The target is the LpdD-like chaperone-like domain-containing protein from Methanocella, or possibly one domain of it: MNSQIVLEKSAGRLTVRLSATRIGPDLLVVISGGAAHIGAVGAGNTCSGLASSSVITMPGHRDDRIAKDAAELLAKKFDCNCVVVVGVHYDDITPQEIKDVMIMSNSLISEMEEALRTAE

The starting design is a 63-residue minibinder: QLDNEELKIRYMKNDGGKQKYTRATITEDEKGTIKVKIEKDGKKPTFKAKDKKEALKIAFSFL

Co-folded model of the target and the binder:
Amino acid sequence: MNSQIVLEKSAGRLTVRLSATRIGPDLLVVISGGAAHIGAVGAGNTCSGLASSSVITMPGHRDDRIAKDAAELLAKKFDCNCVVVVGVHYDDITPQEIKDVMIMSNSLISEMEEALRTAE
Amino acid sequence: QLDNEELKIRYMKNDGGKQKYTRATITEDEKGTIKVKIEKDGKKPTFKAKDKKEALKIAFSFL
């Protein structure tokens, strides 16, 4: 069976979307917002019960921490390979708006985890 | 933190070649009233929640 969950959170002008798609036992997560693009790709896995991760970043982007941390966490929580793609871009984004995007993204990751566990 | 938030959730499942969708929308208005709107199997029930935790619990129970 195939499954996908999509969550979208909005506050002011900011919209952040998270999609989570099962690829066999594994998980592909995409976090996007605004003039979305690919800013970072994190990959997490488990091996003999130990989680590990890696990240690929595009120059000048700060999405890499979200992608790496989320991929490692989700691989551990779901005991699978997990790829997290992050690309959020807003013109003239303020420091407060950057913090809000981070909060929204982390909240969406947590909400997606709980929703998938409930639906599956 | 963030005011006047909206959370939209869509769950899609392919089962035997049929796509089944569940949608949930959680909103908080300026008075602090939190509502959960569900769309599942042609039905559109609406619920009030006392806080964000209860709203999520309601929404996830329909997925």

The binder's first strand pairs with the target's N-terminal strand, with backbone hydrogen bonds running from target Asn2 to Ser10. Alongside it, the binder's helix rests on a target helix at Glu111, Glu114, Ala115 and Thr118. All structures and binding outcomes here are computed, not measured. Mutations always refer to the binder.

## Mutant 1

Q: Binder Asp3 grazes target Ala11, Asp15 rests on target Met1, and Phe60 covers target Glu114, Ala115 and Thr118. What does p.Asp3Tyr/p.Asp15Glu/p.Phe60Arg do?

A: The modelled interaction gets much weaker, with no reliable placement of the binder. Losing the aromatic ring against the target helix is a plausible cause, though the mutations are not separated.

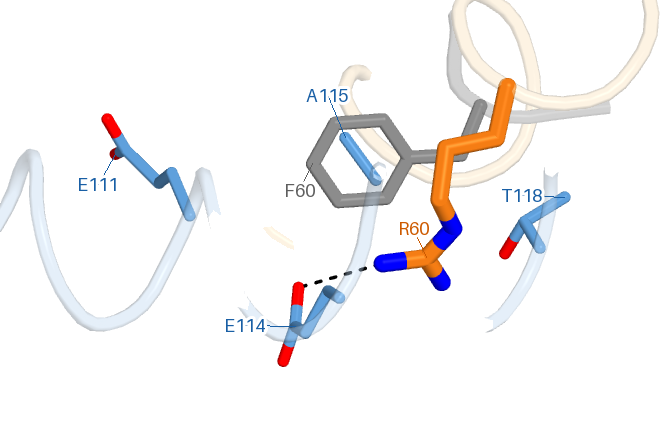
The p.Phe60Arg site, with the old side chain gray, the new one orange, and target Glu111, Glu114, Ala115 and Thr118 blue. These views use one predicted model apiece and draw its polar contacts as dashes; only those that persist from model to model count as bonds in the text.

## Mutant 2

Q: Binder Glu6 pairs its backbone with target Ser10. How does p.Glu6Val fare?

A: It is predicted to bind better and becomes the best design so far. The backbone bond stays, although binder Leu2 loses its packing against target Met104. Valine favors strands, so it may steady the pairing.

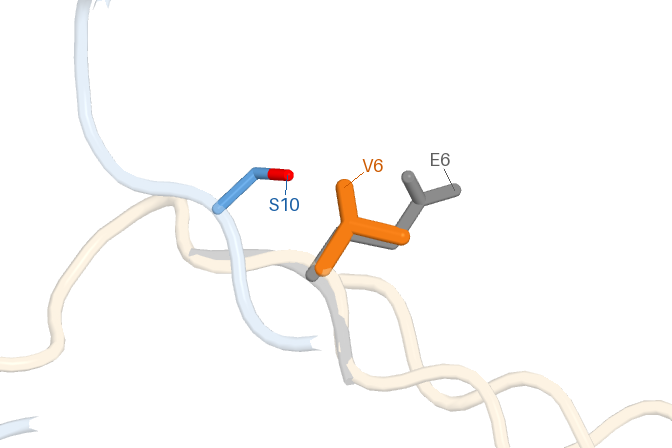
The p.Glu6Val site beside target Ser10.

## Mutant 3

Q: Binder Leu2 now lacks a steady contact, Lys13 brushes target Asn2 and Ser3, and Leu63 leans on target Ala115. What follows from p.Leu2Glu/p.Lys13Arg/p.Leu63Met?

A: Predicted binding is far worse, and no dependable complex emerges. Glutamate at position 2 might be repelled by target Asp100, but any of the mutations could contribute.

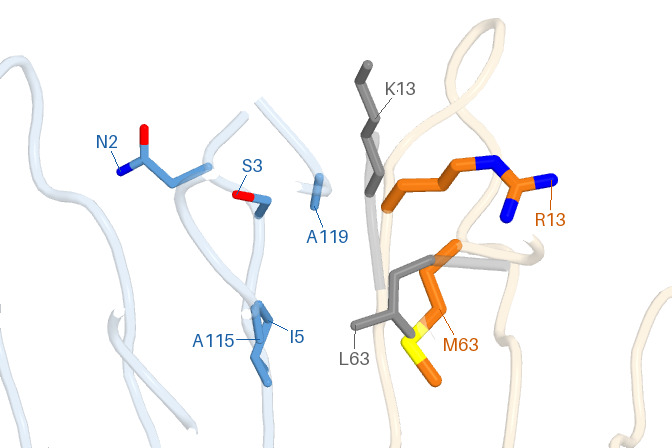
The p.Leu63Met and p.Lys13Arg sites with target Asn2, Ser3, Ile5 and Ala115.

## Mutant 4

Q: Binder Tyr11, in the pairing strand, lies against target Ser3, Ile5 and Ala119. Does p.Tyr11Phe matter?

A: Yes, the modelled interaction gets far weaker, leaving the binder's position uncertain. Only a hydroxyl is removed, which suggests that a large, wholly nonpolar group suits this spot poorly.

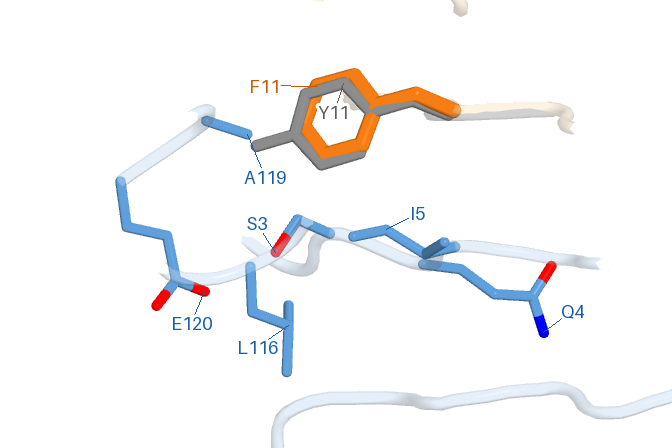
The p.Tyr11Phe site among target Ser3, Ile5 and Ala119.

## Mutant 5

Q: What if the same tyrosine, against target Ser3, Ile5 and Ala119, undergoes p.Tyr11Leu?

A: This mutant is also predicted to bind far worse and finds no convincing fit. Leucine, like phenylalanine, may offer greasy bulk that these partly polar surroundings do not reward.

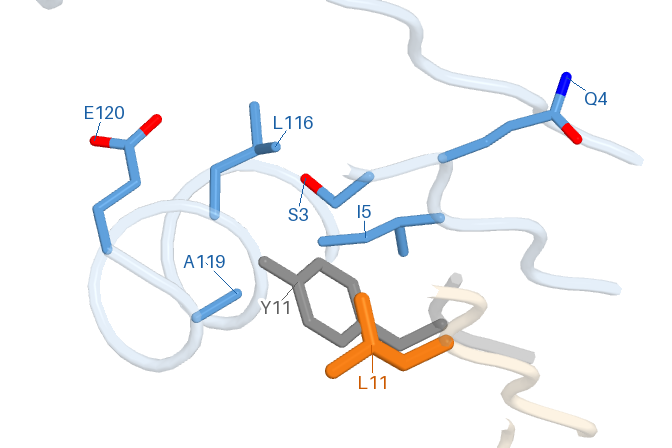
The p.Tyr11Leu site among target Ser3, Ile5 and Ala119.

## Mutant 6

Q: Binder Val6 pairs with target Ser10, while Leu56 in the binder helix touches target Glu111. What does p.Val6Tyr/p.Leu56Phe bring?

A: The modelled interaction weakens sharply, and no new contacts can be trusted. Either ring might crowd the interface, and phenylalanine offers no countercharge to the target glutamate.

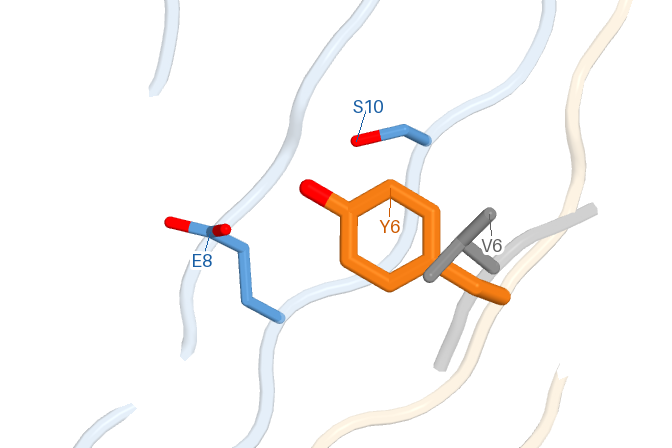
The p.Val6Tyr mutation, overlaid on the earlier design's pose, with target Glu8 and Ser10.

## Mutant 7

Q: Binder Asn4 skims target Ser10, Phe60 covers target Glu111, Glu114, Ala115 and Thr118, and Leu63 meets target Ala115. How does p.Asn4Asp/p.Phe60Leu/p.Leu63Tyr compare?

A: It is predicted to bind much worse, without a settled arrangement. Leucine may cover the target helix less fully than phenylalanine, though the other mutations cloud that reading.

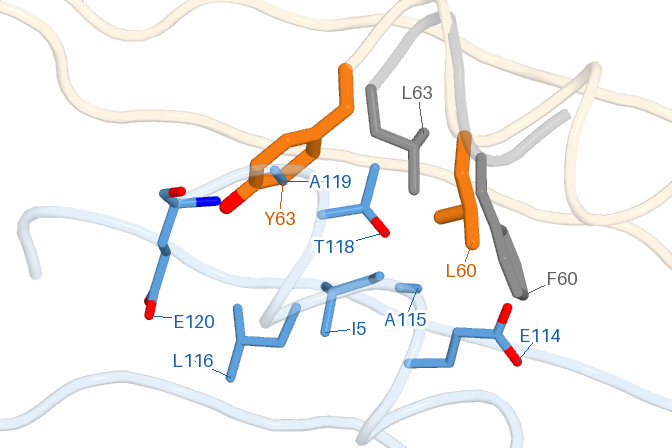
The p.Phe60Leu and p.Leu63Tyr mutations, overlaid on the earlier design's pose, with target Glu114, Ala115 and Thr118.

## Mutant 8

Q: Binder Lys8 pairs its backbone with target Glu8, and Leu56 touches target Glu111. What happens with p.Lys8Arg/p.Leu56Arg?

A: The modelled interaction gets stronger, and both mutations carry forward. Binder Arg8 keeps the backbone bond, while Arg56 still touches target Glu111 and adds a salt bridge to target Glu114. Binder Leu63 loses target Ala115. Matching the acidic helix with a positive charge probably helps, although neither arginine is tested alone.

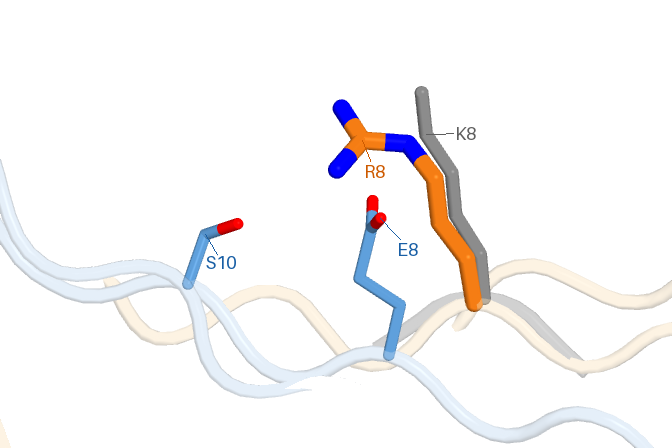
The p.Lys8Arg site with target Glu8 and Ser10.

## Mutant 9

Q: Binder Leu7 sits against target Leu7 and Lys9, Tyr11 meets target Ser3, Ile5 and Ala119, and Phe47, in the fourth strand, has no steady target contact. What about p.Leu7Thr/p.Tyr11Ala/p.Phe47Tyr?

A: Predicted to bind better, this becomes the best design so far. Binder Thr7 hydrogen-bonds to target Lys9, Ala11 touches target Asn2, and Tyr47 stays uninvolved. Binder Met12 gains backbone hydrogen bonding to target Ser3 and Lys13 reaches target Asn2, while Ile9 loses target Ile5. Unlike phenylalanine or leucine, alanine may be small enough to let the strands settle closer, though it could depend on its companion mutations.

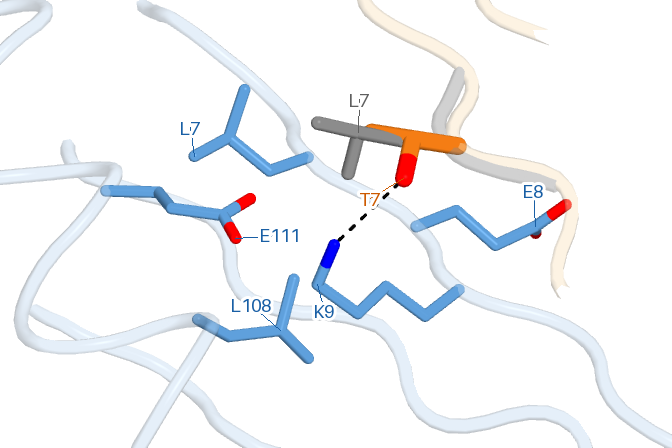
The p.Leu7Thr site with target Leu7, Glu8 and Lys9.

## Mutant 10

Q: Binder Arg8 pairs with target Glu8, Arg10 pairs with and lies across target Val6, and Met12 pairs with target Ser3 and Gln4. Where does p.Arg8Lys/p.Arg10Thr/p.Met12Glu lead?

A: To a far weaker modelled interaction. Most backbone pairing survives, but binder Thr10 no longer packs against target Val6, and Glu12 lacks the bonding to target Ser3. Binder Lys13 and Phe60 lose target Asn2 and Glu111, respectively. Backbone pairing alone seems insufficient.

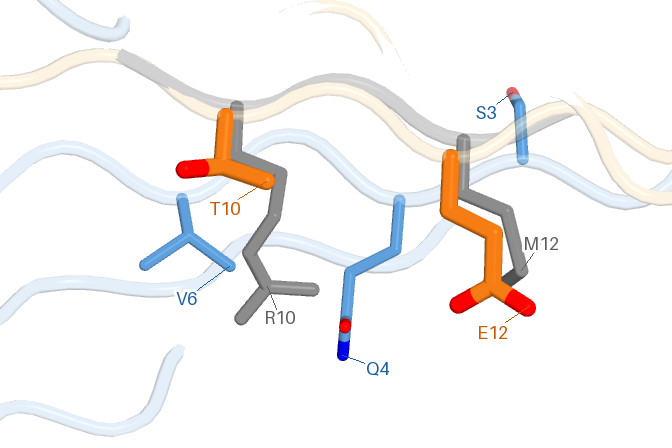
The p.Met12Glu and p.Arg10Thr sites with target Ser3, Gln4 and Val6.

## Mutant 11

Q: Binder Val6 and Arg8 pair with target Ser10 and Glu8, and Phe60 covers the target helix. What comes of p.Val6Asn/p.Arg8Val/p.Phe60Asn?

A: The mutant is predicted to bind far worse and cannot be placed reliably. Asparagine is a poor strand former and a small, polar substitute for phenylalanine, so both parts of the interface may suffer.

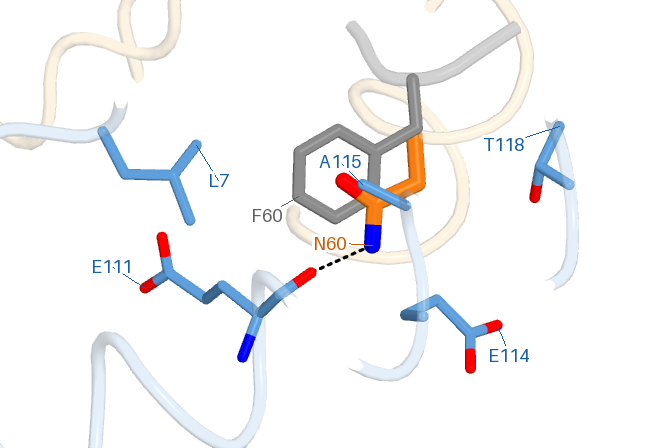
The p.Phe60Asn site with target Glu111, Glu114, Ala115 and Thr118.

## Mutant 12

Q: Binder Arg10 lies across target Val6 and, in the starting design, sits near the like charge of target Arg17. What does p.Arg10Glu do?

A: The modelled interaction gets much weaker. The backbone bond to target Val6 remains, but the packing goes. Binder Asn14 regains backbone pairing with target Asn2, while Met12 loses target Ser3 and Lys13 loses target Asn2. Arginine's long side chain apparently matters more than any charge repulsion.

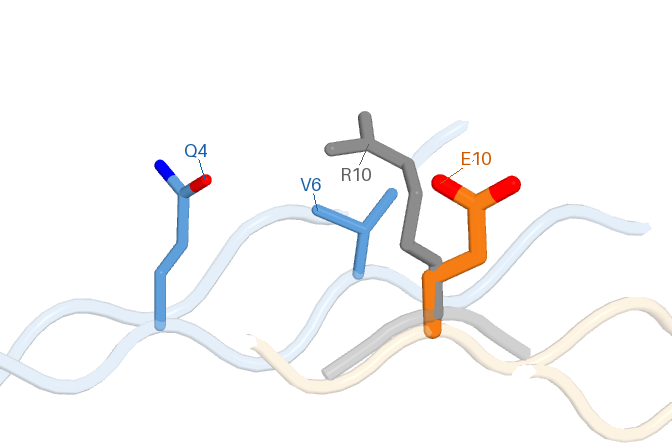
The p.Arg10Glu site with target Gln4 and Val6.

## Mutant 13

Q: Binder Asn14 and Asp15, in the first strand, and Lys35, in the third, make no steady target contact. Does p.Asn14Glu/p.Asp15Glu/p.Lys35Ile change anything?

A: Yes, it is predicted to bind better, and all three mutations are kept. The new residues also lack steady target contacts, so the contacts do not explain the gain.

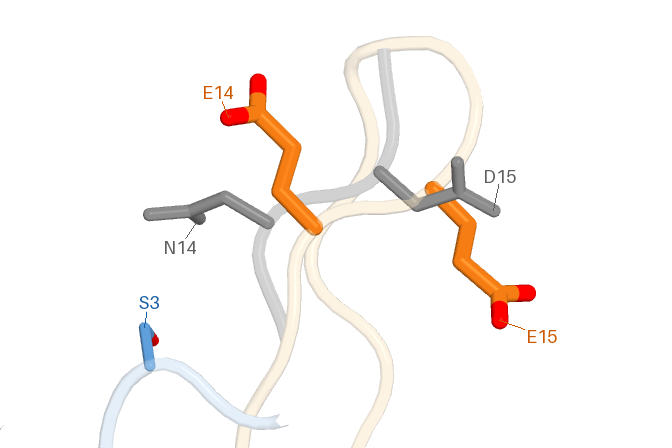
The p.Asn14Glu and p.Asp15Glu sites with target Ser3.

## Mutant 14

Q: Binder Glu5, in a loop, forms a salt bridge with target Lys9, and Arg10 covers target Val6. How does p.Glu5Met/p.Arg10Glu fare?

A: Predicted binding is far worse. Binder Met5 touches target Lys9 and Ala11 without the salt bridge, and Glu10 keeps only its backbone bond. Binder Leu2, Ala11 and Met12 also lose contacts. The mutation at position 10, harmful alone, could account for the decline.

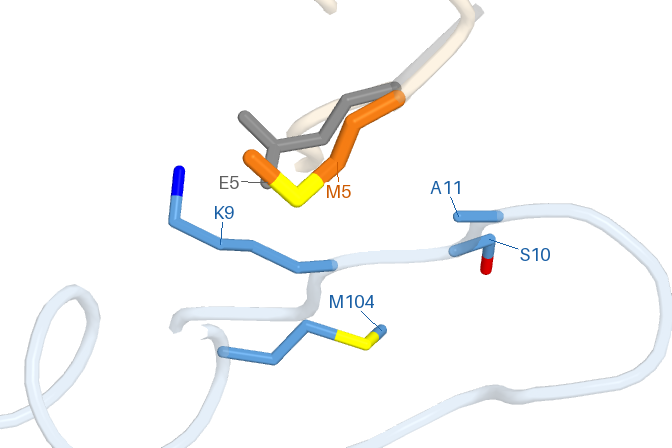
The p.Glu5Met site with target Lys9, Ala11 and Met104.

## Mutant 15

Q: Lys52, in the binder helix, has no steady target contact. What is the effect of p.Lys52Arg?

A: The modelled interaction is about unchanged, so the mutation is not kept. Arginine preserves the charge and likewise stays off the target. Binder Leu63 loses a backbone hydrogen bond to target Asn2, apparently at little cost.

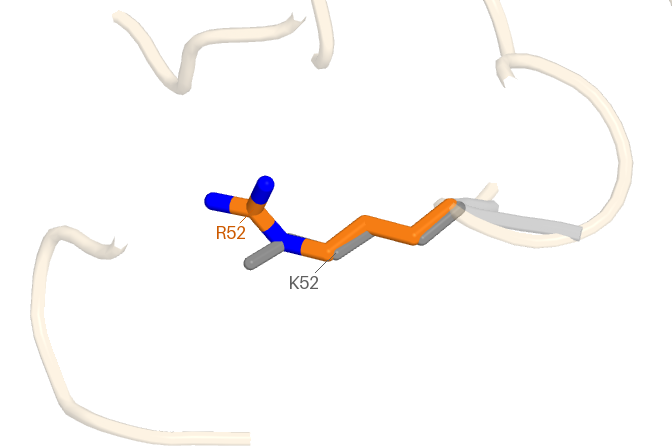
The p.Lys52Arg site, with no target residue near enough to draw.

## Mutant 16

Q: Binder Gln1 grazes target Ile103, Glu5 bridges to target Lys9, and Arg10 covers target Val6. What does p.Gln1Ser/p.Glu5Met/p.Arg10Glu yield?

A: It is predicted to bind worse. Binder Ser1 only brushes target Ala11 and Asp100, while Met5 meets target Lys9, Ala11 and Met104. That packing seemingly cannot repay the lost salt bridge, the lost packing against target Val6, and the contacts shed by binder Leu2, Ala11 and Met12.

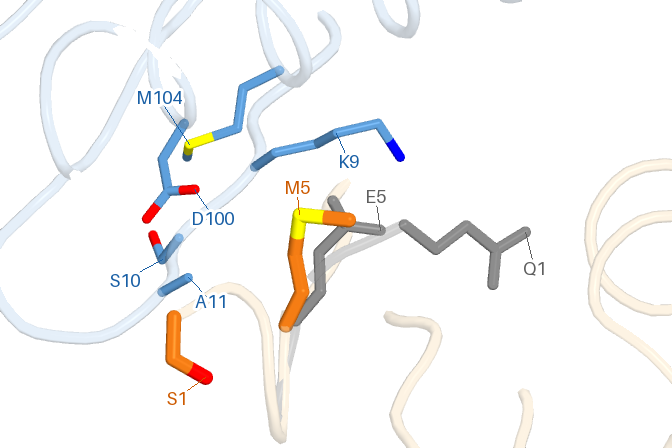
The p.Glu5Met and p.Gln1Ser sites with target Lys9, Ala11, Asp100 and Met104.

## What the predictions favor

The overall best is mutant 13, confidently modelled and predicted to bind far better than the start: QLDNEVTRIRAMKEEGGKQKYTRATITEDEKGTIIVKIEKDGKKPTYKAKDKKEARKIAFSFL

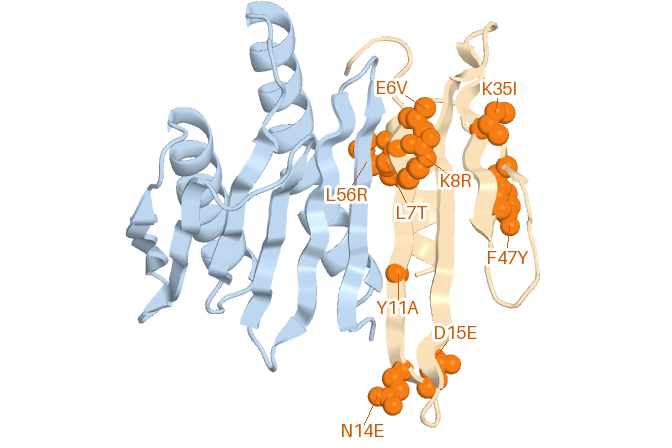
The final complex, with the target pale blue, the binder pale orange, and side chains that differ from the start as orange spheres.

The predictions favor a binder strand whose positions 6, 8, 10 and 12 pair with the target backbone. They prefer strand-forming valine at 6 and a long arginine at 10 to cover target Val6. In the final model, binder Glu5 and Thr7 make polar bonds to target Lys9, Arg8 forms a salt bridge with target Glu8, and a small Ala11 accompanies added pairing at target Ser3.

Against the target helices, the favored design puts hydrophobic Leu2 on target Ile103 and Met104, positive Arg56 by target Glu111 and Glu114, and aromatic Phe60 over target Ala115 and Thr118.

The predictions argue most directly against glutamate at binder position 10 and phenylalanine or leucine at 11. Replacing binder Phe60 also looks unfavorable, though that lesson, like most of these preferences, rests on combined mutations.